# A helical minibinder against a Pseudomonas DUF4242 protein

The starting design was an 87-residue minibinder that laid its second and third helices across a largely helical surface of a DUF4242 domain-containing protein from Pseudomonas. All structures and binding effects described here were inferred by computation, not observed.

Target sequence: MKRYVIERHIPRAGQMNQAELAVAARHSHQVLKGLGGDIQWLHSYVTDDKLFCIYLAESPELIRRHAQISGFPADRITEVCNVLDAGHAAC

Starting design: GGAEEEAAEDRATREIMAELEREREEARPRLTPVYREMLRDLLEGAREVLEEQSSARGRLEVAQAARRLFYALLRQALRESERERRQ

Modelled complex:
């Protein structure tokens, strides 16, 4: 599987309370269960008006299918080539 | 006091969830199968989140959040189902 960043424009996403986040996450998870093991949600970063969702998937088409069924937008889907972190700065 | 507030909050939660089930059933004939299943799963997931709450206020907040998401997704599902029918 490859890693993807999905950008979702959601007005006032950063103002969602814990109940809203929980319901939205559970909904996304239920849709993923129906799509099978070739797509997996890792986590999401919630900002003021945009989510950056990190997925593993066999293809971007599966990510688009998830968005279509769930109703959550997938405005841009970008394949991750590498992850650079503080561990790379250590010897 | 506190017991009366909790009972009222849990009654409101039950009323919200019953409202959503009625709206889902009423919309069912206008939806394609994939969107019928999606809305059913949305409410099932919301009930699971309700069960994770330790307080009546928390349960009510979940039900209110579920209602907001439900109507947003129902409107979209009806548009997509109608578009498919017009082809």
């Amino acid at each position: 599987m490859k890693r993807y960043v999905i950008e979702r424009h959601i007005p006032r996403a950063g103002q969602m309370n814990q109940a809203e986040l929980a319901v939205a996450a559970r909904h996304s998870h239920q849709v993923l269960k129906g799509l099978g093991g070739d797509i997996q949600w890792l986590h999401s970063y919630v900002t003021d008006d945009k989510l950056f969702c990190i997925y593993l998937a066999e293809s971007p088409e599966l990510i688009r299918r998830h968005a279509q069924i769930s109703g959550f937008p997938a405005d841009r889907i970008t394949e991750v080539c590498n992850v650079l972190d503080a561990g790379h700065a250590a010897c | 006091g506190g017991a009366e507030e909790e009972a009222a909050e849990d009654r409101a939660t039950r009323e919200i969830m019953a409202e959503l089930e009625r709206e889902r059933e009423e919309a069912r004939p206008r939806l394609t199968p994939v969107y019928r299943e999606m809305l059913r799963d949305l409410l099932e997931g919301a009930r699971e989140v309700l069960e994770e709450q330790s307080s009546a206020r928390g349960r009510l907040e979940v039900a209110q959040a579920a209602r907001r998401l439900f109507y947003a997704l129902l409107r979209q599902a009806l548009r997509e189902s109608e578009r498919e029918r017009r082809q």

On binder helix 2, Val34, Met38 and Leu42 covered the patch formed by target His27 and Ile69. Val49 rested on target Ala22 and Arg26, and Glu48 and Glu52 formed salt bridges with that arginine. Helix 3 ran from target Ala19 and Glu20, past Val23 and His27, to the loop at Gly71. Each mutant was compared with the best design so far, called the reference.

## 1. Asparagine in place of Leu69

This replacement greatly reduced predicted binding relative to the starting design. Leu69, on helix 3, had lain against target Val23 and His27, whereas the mutant could not be placed reliably on the target. A polar amide was probably costly to bury at this site.

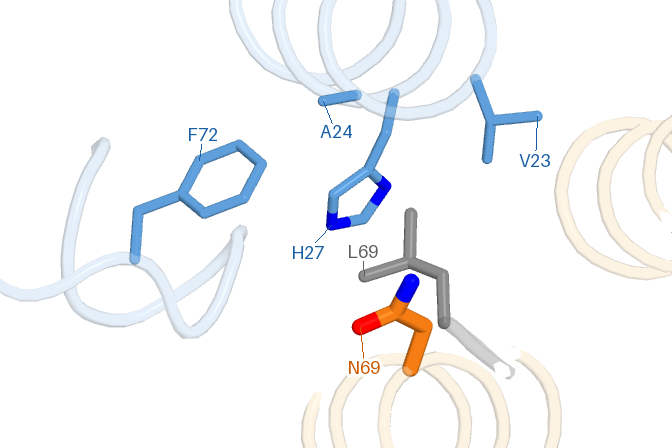
Binder Leu69 (gray) and its asparagine replacement (orange), with target Val23, Ala24, His27 and Phe72 (blue). These views use one predicted model apiece and draw its polar contacts as dashes; a bond that most other predictions lack is treated as absent in the text.

## 2. Histidine in place of Arg68

Histidine here left the computed affinity about as it was. Arg68, on helix 3, had leaned on target Glu20 and formed a salt bridge with it, while the shorter histidine hardly reached it. The arginine's ion pair apparently brought little net benefit.

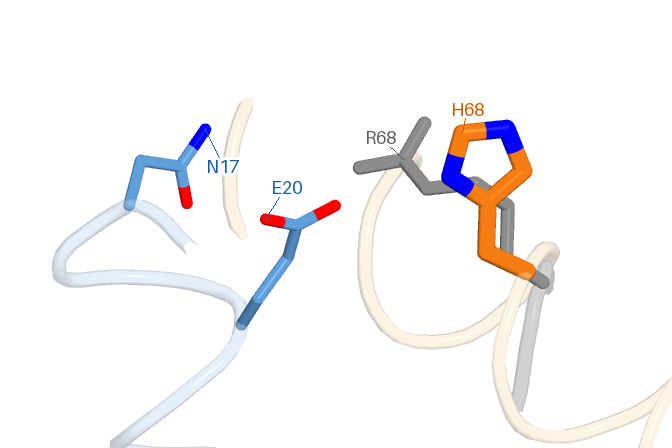
Histidine in place of binder Arg68, with target Asn17 and Glu20.

## 3. Tyrosine in place of Ala65

Against the reference, this mutant was predicted to lose heavily. Ala65 had brought helix 3 close to target Ala19 and Glu20, and with tyrosine no dependable binding arrangement emerged. The space most likely could not accommodate an aromatic ring.

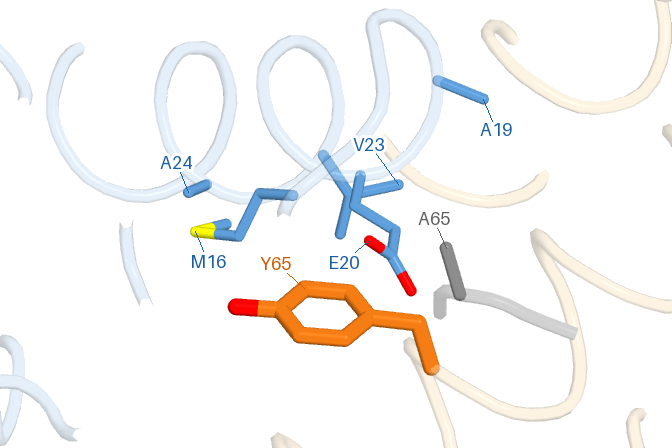
Tyrosine in place of binder Ala65, with target Met16, Ala19, Glu20, Val23 and Ala24.

## 4. Threonine in place of Met38

With threonine at this helix 2 position, the modelled complex held about as before. Methionine had spanned target His27 and Ile69, but threonine reached only Ile69. Binder Tyr35, Ala65 and Leu69 gained packing with target Ile69, Val23 and Phe72, respectively, while binder Leu73 left target His27 and Gly71. Gains and losses may have cancelled.

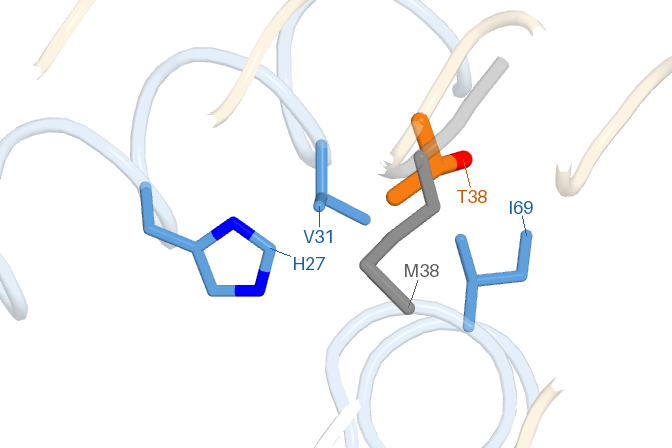
Threonine in place of binder Met38, with target His27, Val31 and Ile69.

## 5. Lysine in place of Arg68

The effect of lysine was to improve predicted binding, and this mutant became the reference. Lysine kept the salt bridge to target Glu20 without the arginine's packing against that residue. Its smaller charged group may have suited the ion pair better, although the contacts alone did not explain the gain.

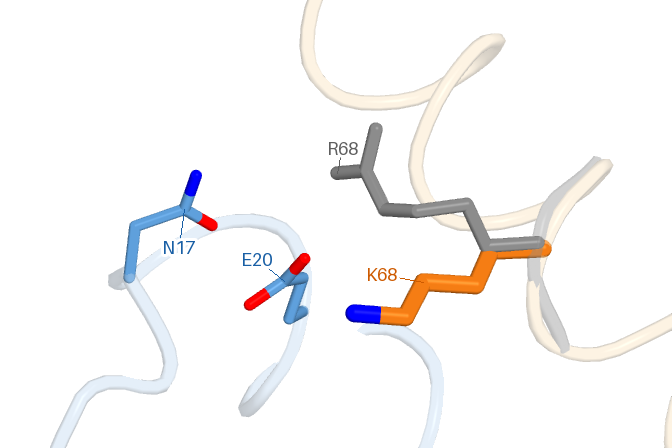
Lysine in place of binder Arg68, with target Asn17 and Glu20.

## 6. Isoleucine in place of Leu42

Isoleucine here weakened the computed affinity. Both isomers lay against target His27 from helix 2, but in the mutant the neighbouring binder Met38 lost its own contact with that ring. Branching close to the backbone may have disturbed the local fit.

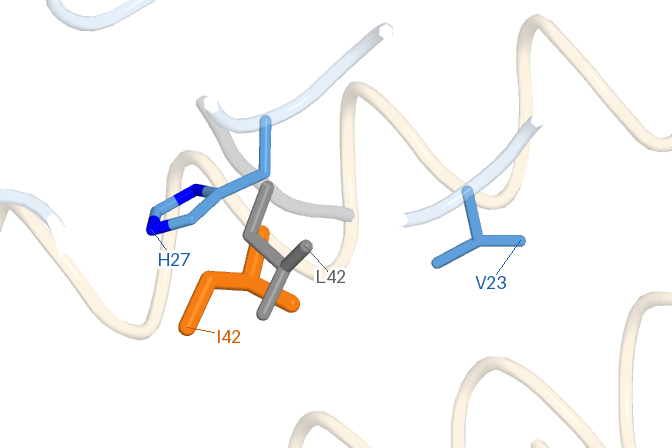
Isoleucine in place of binder Leu42, with target Val23 and His27.

## 7. Arginine in place of Met38

Against the reference, arginine won on predicted binding by a wide margin and was carried forward with Lys68. In the reference, methionine had rested only on target His27. Arginine hydrogen-bonded to the backbone of target Gln68 and Ile69 and lay along Ile69, Ser70 and Gly71. A target helix ended there, and the free carbonyls at a helix end are natural partners for a guanidinium group, which plausibly explained the gain.

Elsewhere, binder Glu37 met target Ile69, and the binder's Leu42 backbone and Glu48 gained hydrogen bonds to target His27 and Gln30, respectively. Binder Leu69 drew away from target Val23 and His27.

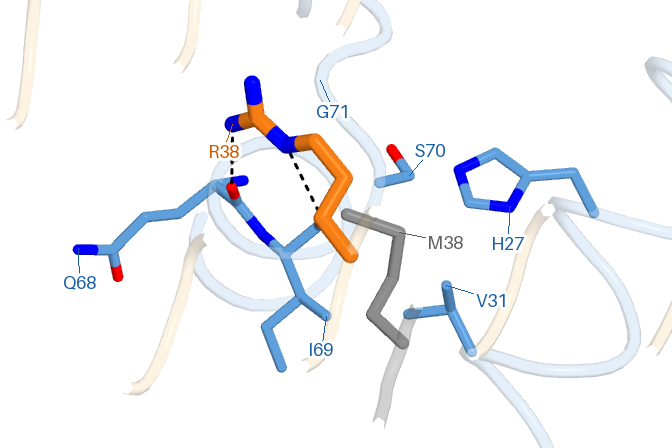
Arginine in place of binder Met38, with target His27, Gln68, Ile69, Ser70 and Gly71.

## 8. Tyrosine in place of Asp41

Owing to this replacement, the modelled complex strengthened, and the mutant became the reference. From helix 2, aspartate had touched only target Gln30. Tyrosine kept that contact and extended to Val31 and Ile69, although binder Glu37 slipped off the latter. The ring probably covered this nonpolar patch better than a short, charged side chain could.

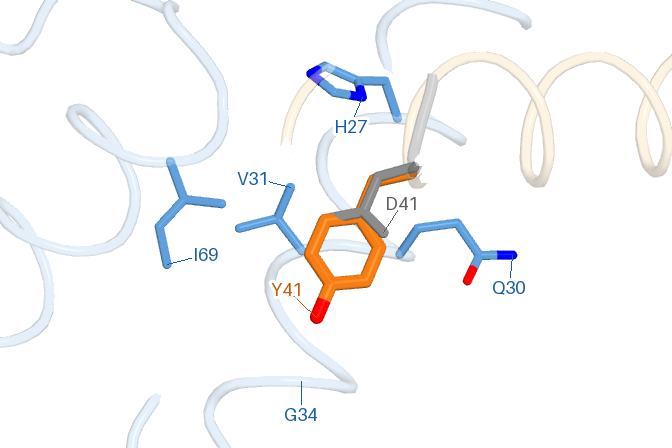
Tyrosine in place of binder Asp41, with target His27, Gln30, Val31, Gly34 and Ile69.

## 9. Leucine in place of Glu44

This replacement did essentially nothing to predicted binding. Glu44, on helix 2, had only grazed target Gln30, and leucine settled against it. Nonpolar contact with a polar glutamine seemed to be worth little.

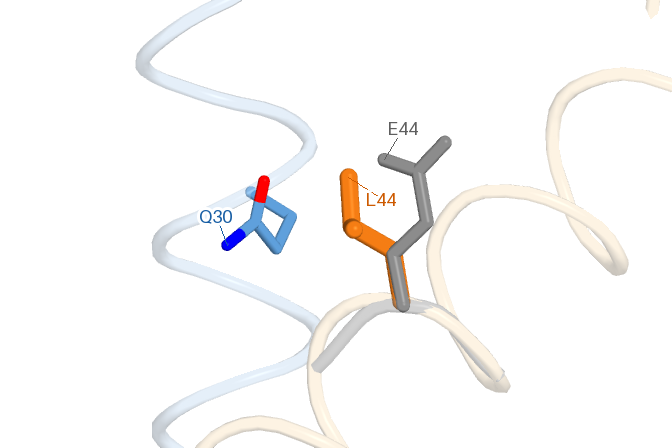
Leucine in place of binder Glu44, with target Gln30.

## 10. Threonine in place of Glu37

Threonine left the expected affinity much as it stood. Both side chains merely brushed target Ile69, suggesting that this helix 2 position lay at the rim of the interface.

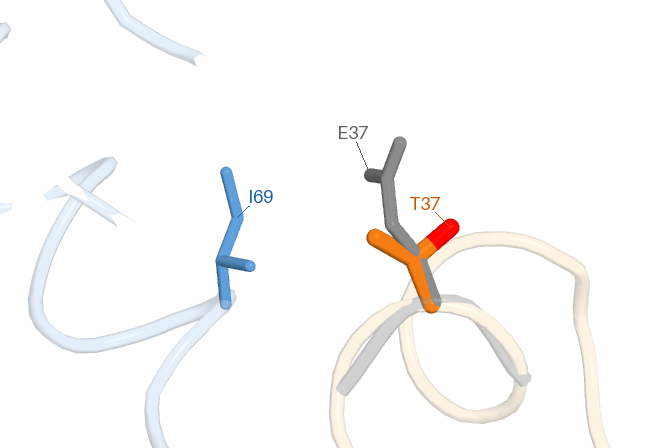
Threonine in place of binder Glu37, with target Ile69.

## 11. Methionine in place of Glu37

Against the reference, methionine was computed to be a near tie. The glutamate's marginal contact with target Ile69 gave way to no lasting contact at all, so the added nonpolar surface apparently went unused.

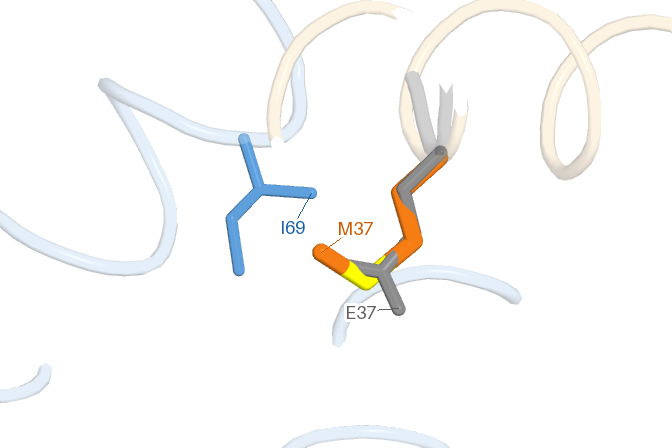
Methionine in place of binder Glu37, with target Ile69.

## 12. Leucine in place of Tyr41

With leucine, the modelled complex stayed about as stable, and tyrosine was retained. Leucine preserved the packing against target Gln30 and Val31 but fell short of Ile69, and binder Leu73 lost touch with target His27. The earlier gain over aspartate therefore seemed to come from covering Val31 or removing the charge, rather than from aromaticity.

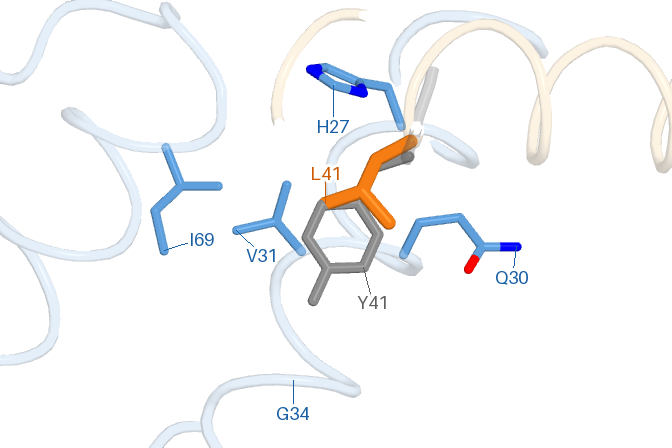
Leucine in place of binder Tyr41, with target His27, Gln30, Val31, Gly34 and Ile69.

## 13. Alanine in place of Val62

Shortening this helix 3 side chain made almost no difference to predicted binding. Valine and alanine both skirted target Ala19 and Val23. Binder Val49 and Ala65 closed in on target Val23, without evident benefit.

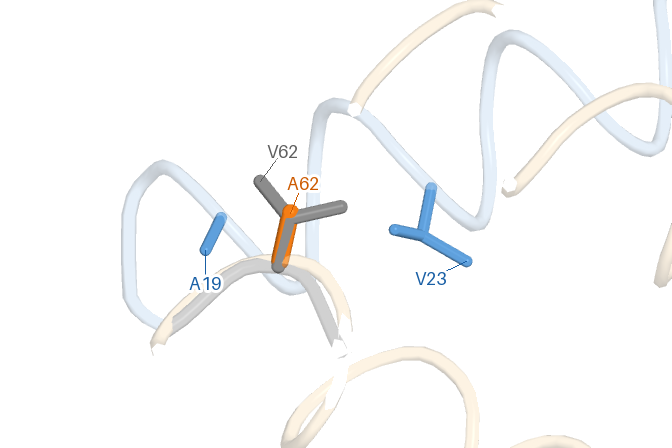
Alanine in place of binder Val62, with target Ala19 and Val23.

## 14. Phenylalanine in place of Glu61

Phenylalanine left the computed affinity essentially unchanged. Like the glutamate, it made only glancing contact with target Ala19, so this helix 3 position was probably too peripheral to bury a ring.

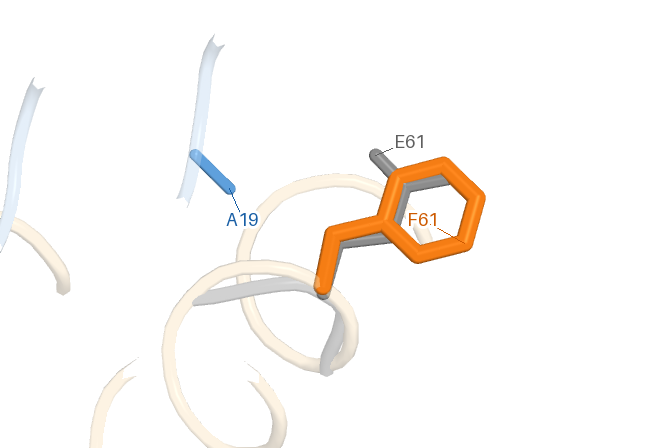
Phenylalanine in place of binder Glu61, with target Ala19.

## 15. Lysine in place of Arg38

Against the reference, lysine lost badly on predicted binding. It kept the hydrogen bond to the target Gln68 backbone and the packing against Ile69, but gave up the bond to the Ile69 backbone and the contacts with Ser70 and Gly71. Binder Val34 and Leu73 also parted from target Ile69 and His27, respectively, though binder Leu69 regained target Val23. Positive charge alone appeared to be no substitute for arginine's broad, flat array of hydrogen-bond donors.

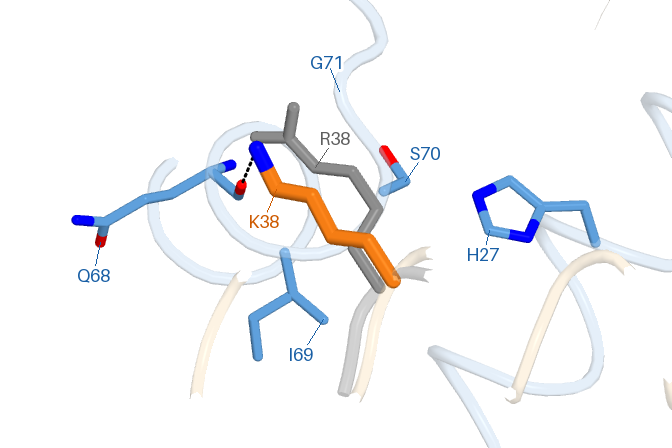
Lysine in place of binder Arg38, with target His27, Gln68, Ile69, Ser70 and Gly71.

## 16. Tyrosine in place of Val49

After this helix 2 replacement, the complex was predicted to hold much as before. Tyrosine lay on target Ala22 and Arg26, as valine had. Binder Ala65 gained contact with target Val23, while binder Glu48 lost its salt bridge to target Arg26, possibly an even trade.

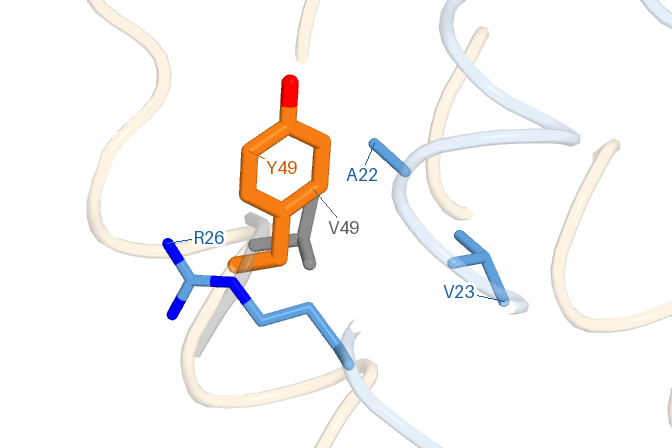
Tyrosine in place of binder Val49, with target Ala22, Val23 and Arg26.

## 17. Leucine in place of Val49

Leucine had virtually no effect on computed binding. It kept valine's contacts with target Ala22 and Arg26 and also reached Val23, as did binder Ala65. Further coverage of that target valine again seemed to add little.

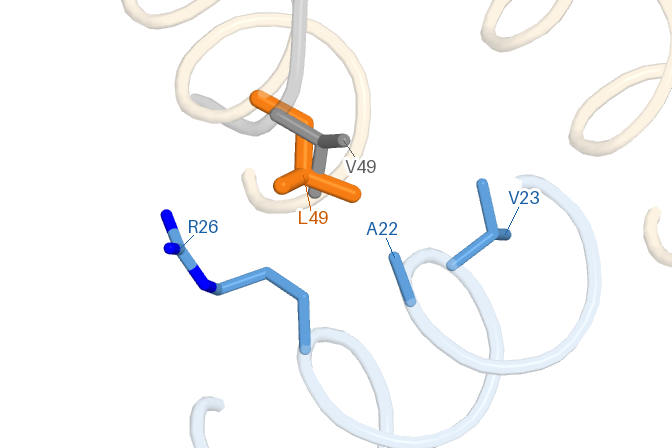
Leucine in place of binder Val49, with target Ala22, Val23 and Arg26.

## 18. Isoleucine in place of Leu69

Isoleucine left predicted affinity about level. Leucine in the reference rested on target Phe72, whereas isoleucine met Glu20, Val23 and Ala24. Taken with the asparagine mutant of the starting design, this suggested that nonpolar character mattered more here than the exact partners.

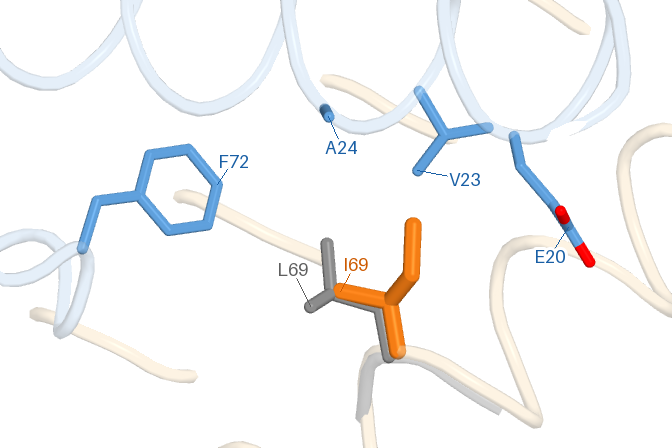
Isoleucine in place of binder Leu69, with target Glu20, Val23, Ala24 and Phe72.

## 19. Tryptophan in place of Glu48

Against the reference, tryptophan was expected to tie on binding. It lay along target Arg26 from helix 2, as glutamate had, but lacked the salt bridge and the hydrogen bond to target Gln30. Binder Glu52 also lost its bridge to that arginine. Either these polar links contributed little, or the indole's packing made up for them.

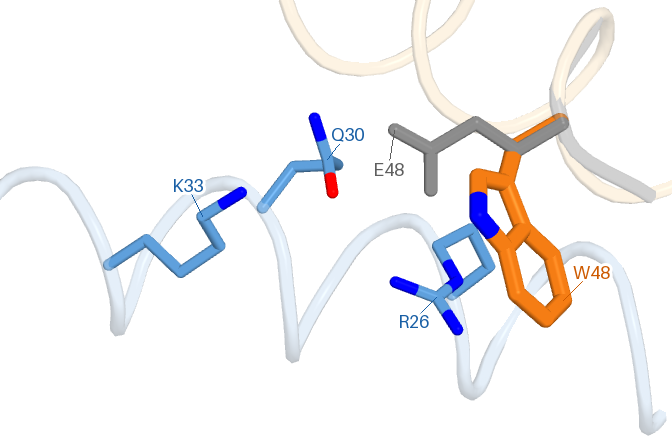
Tryptophan in place of binder Glu48, with target Arg26, Gln30 and Lys33.

## The resulting design and the target's preferences

The best design was mutant 8, which carried arginine in place of Met38, tyrosine in place of Asp41 and lysine in place of Arg68. It was predicted to bind far better than the starting design, and its interface was modelled with confidence.

Final design: GGAEEEAAEDRATREIMAELEREREEARPRLTPVYRERLRYLLEGAREVLEEQSSARGRLEVAQAARKLFYALLRQALRESERERRQ

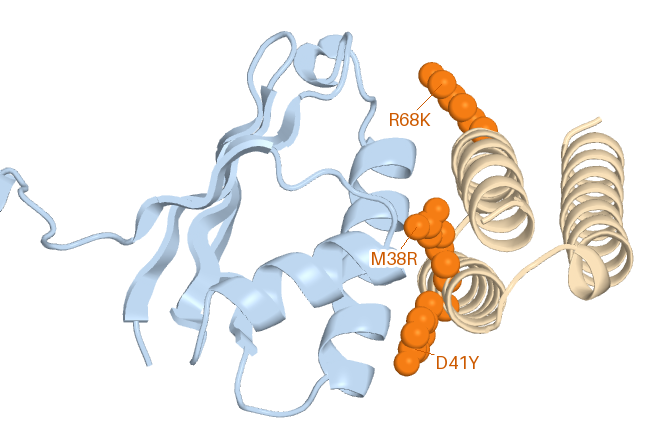
The final complex, with the target in pale blue, the binder in pale orange and the side chains that differ from the start as orange spheres.

Above all, the predictions favored arginine at binder position 38, hydrogen-bonded to the backbone of target Gln68 and Ile69. They also favored a sizeable hydrophobic side chain at position 41, tyrosine or leucine, over target Gln30 and Val31, and leucine at position 42 against target His27. On binder helix 3 they favored a small residue at 65, lysine at 68 opposite target Glu20, and an aliphatic side chain at 69.

The replacements to avoid, by the same predictions, were lysine at 38, a bulky ring at 65, a polar amide at 69 and, less severely, isoleucine at 42. Binder positions 37, 44, 48, 49, 61 and 62 tolerated the replacements tried, but none of them, including those that added hydrophobic bulk, improved predicted binding.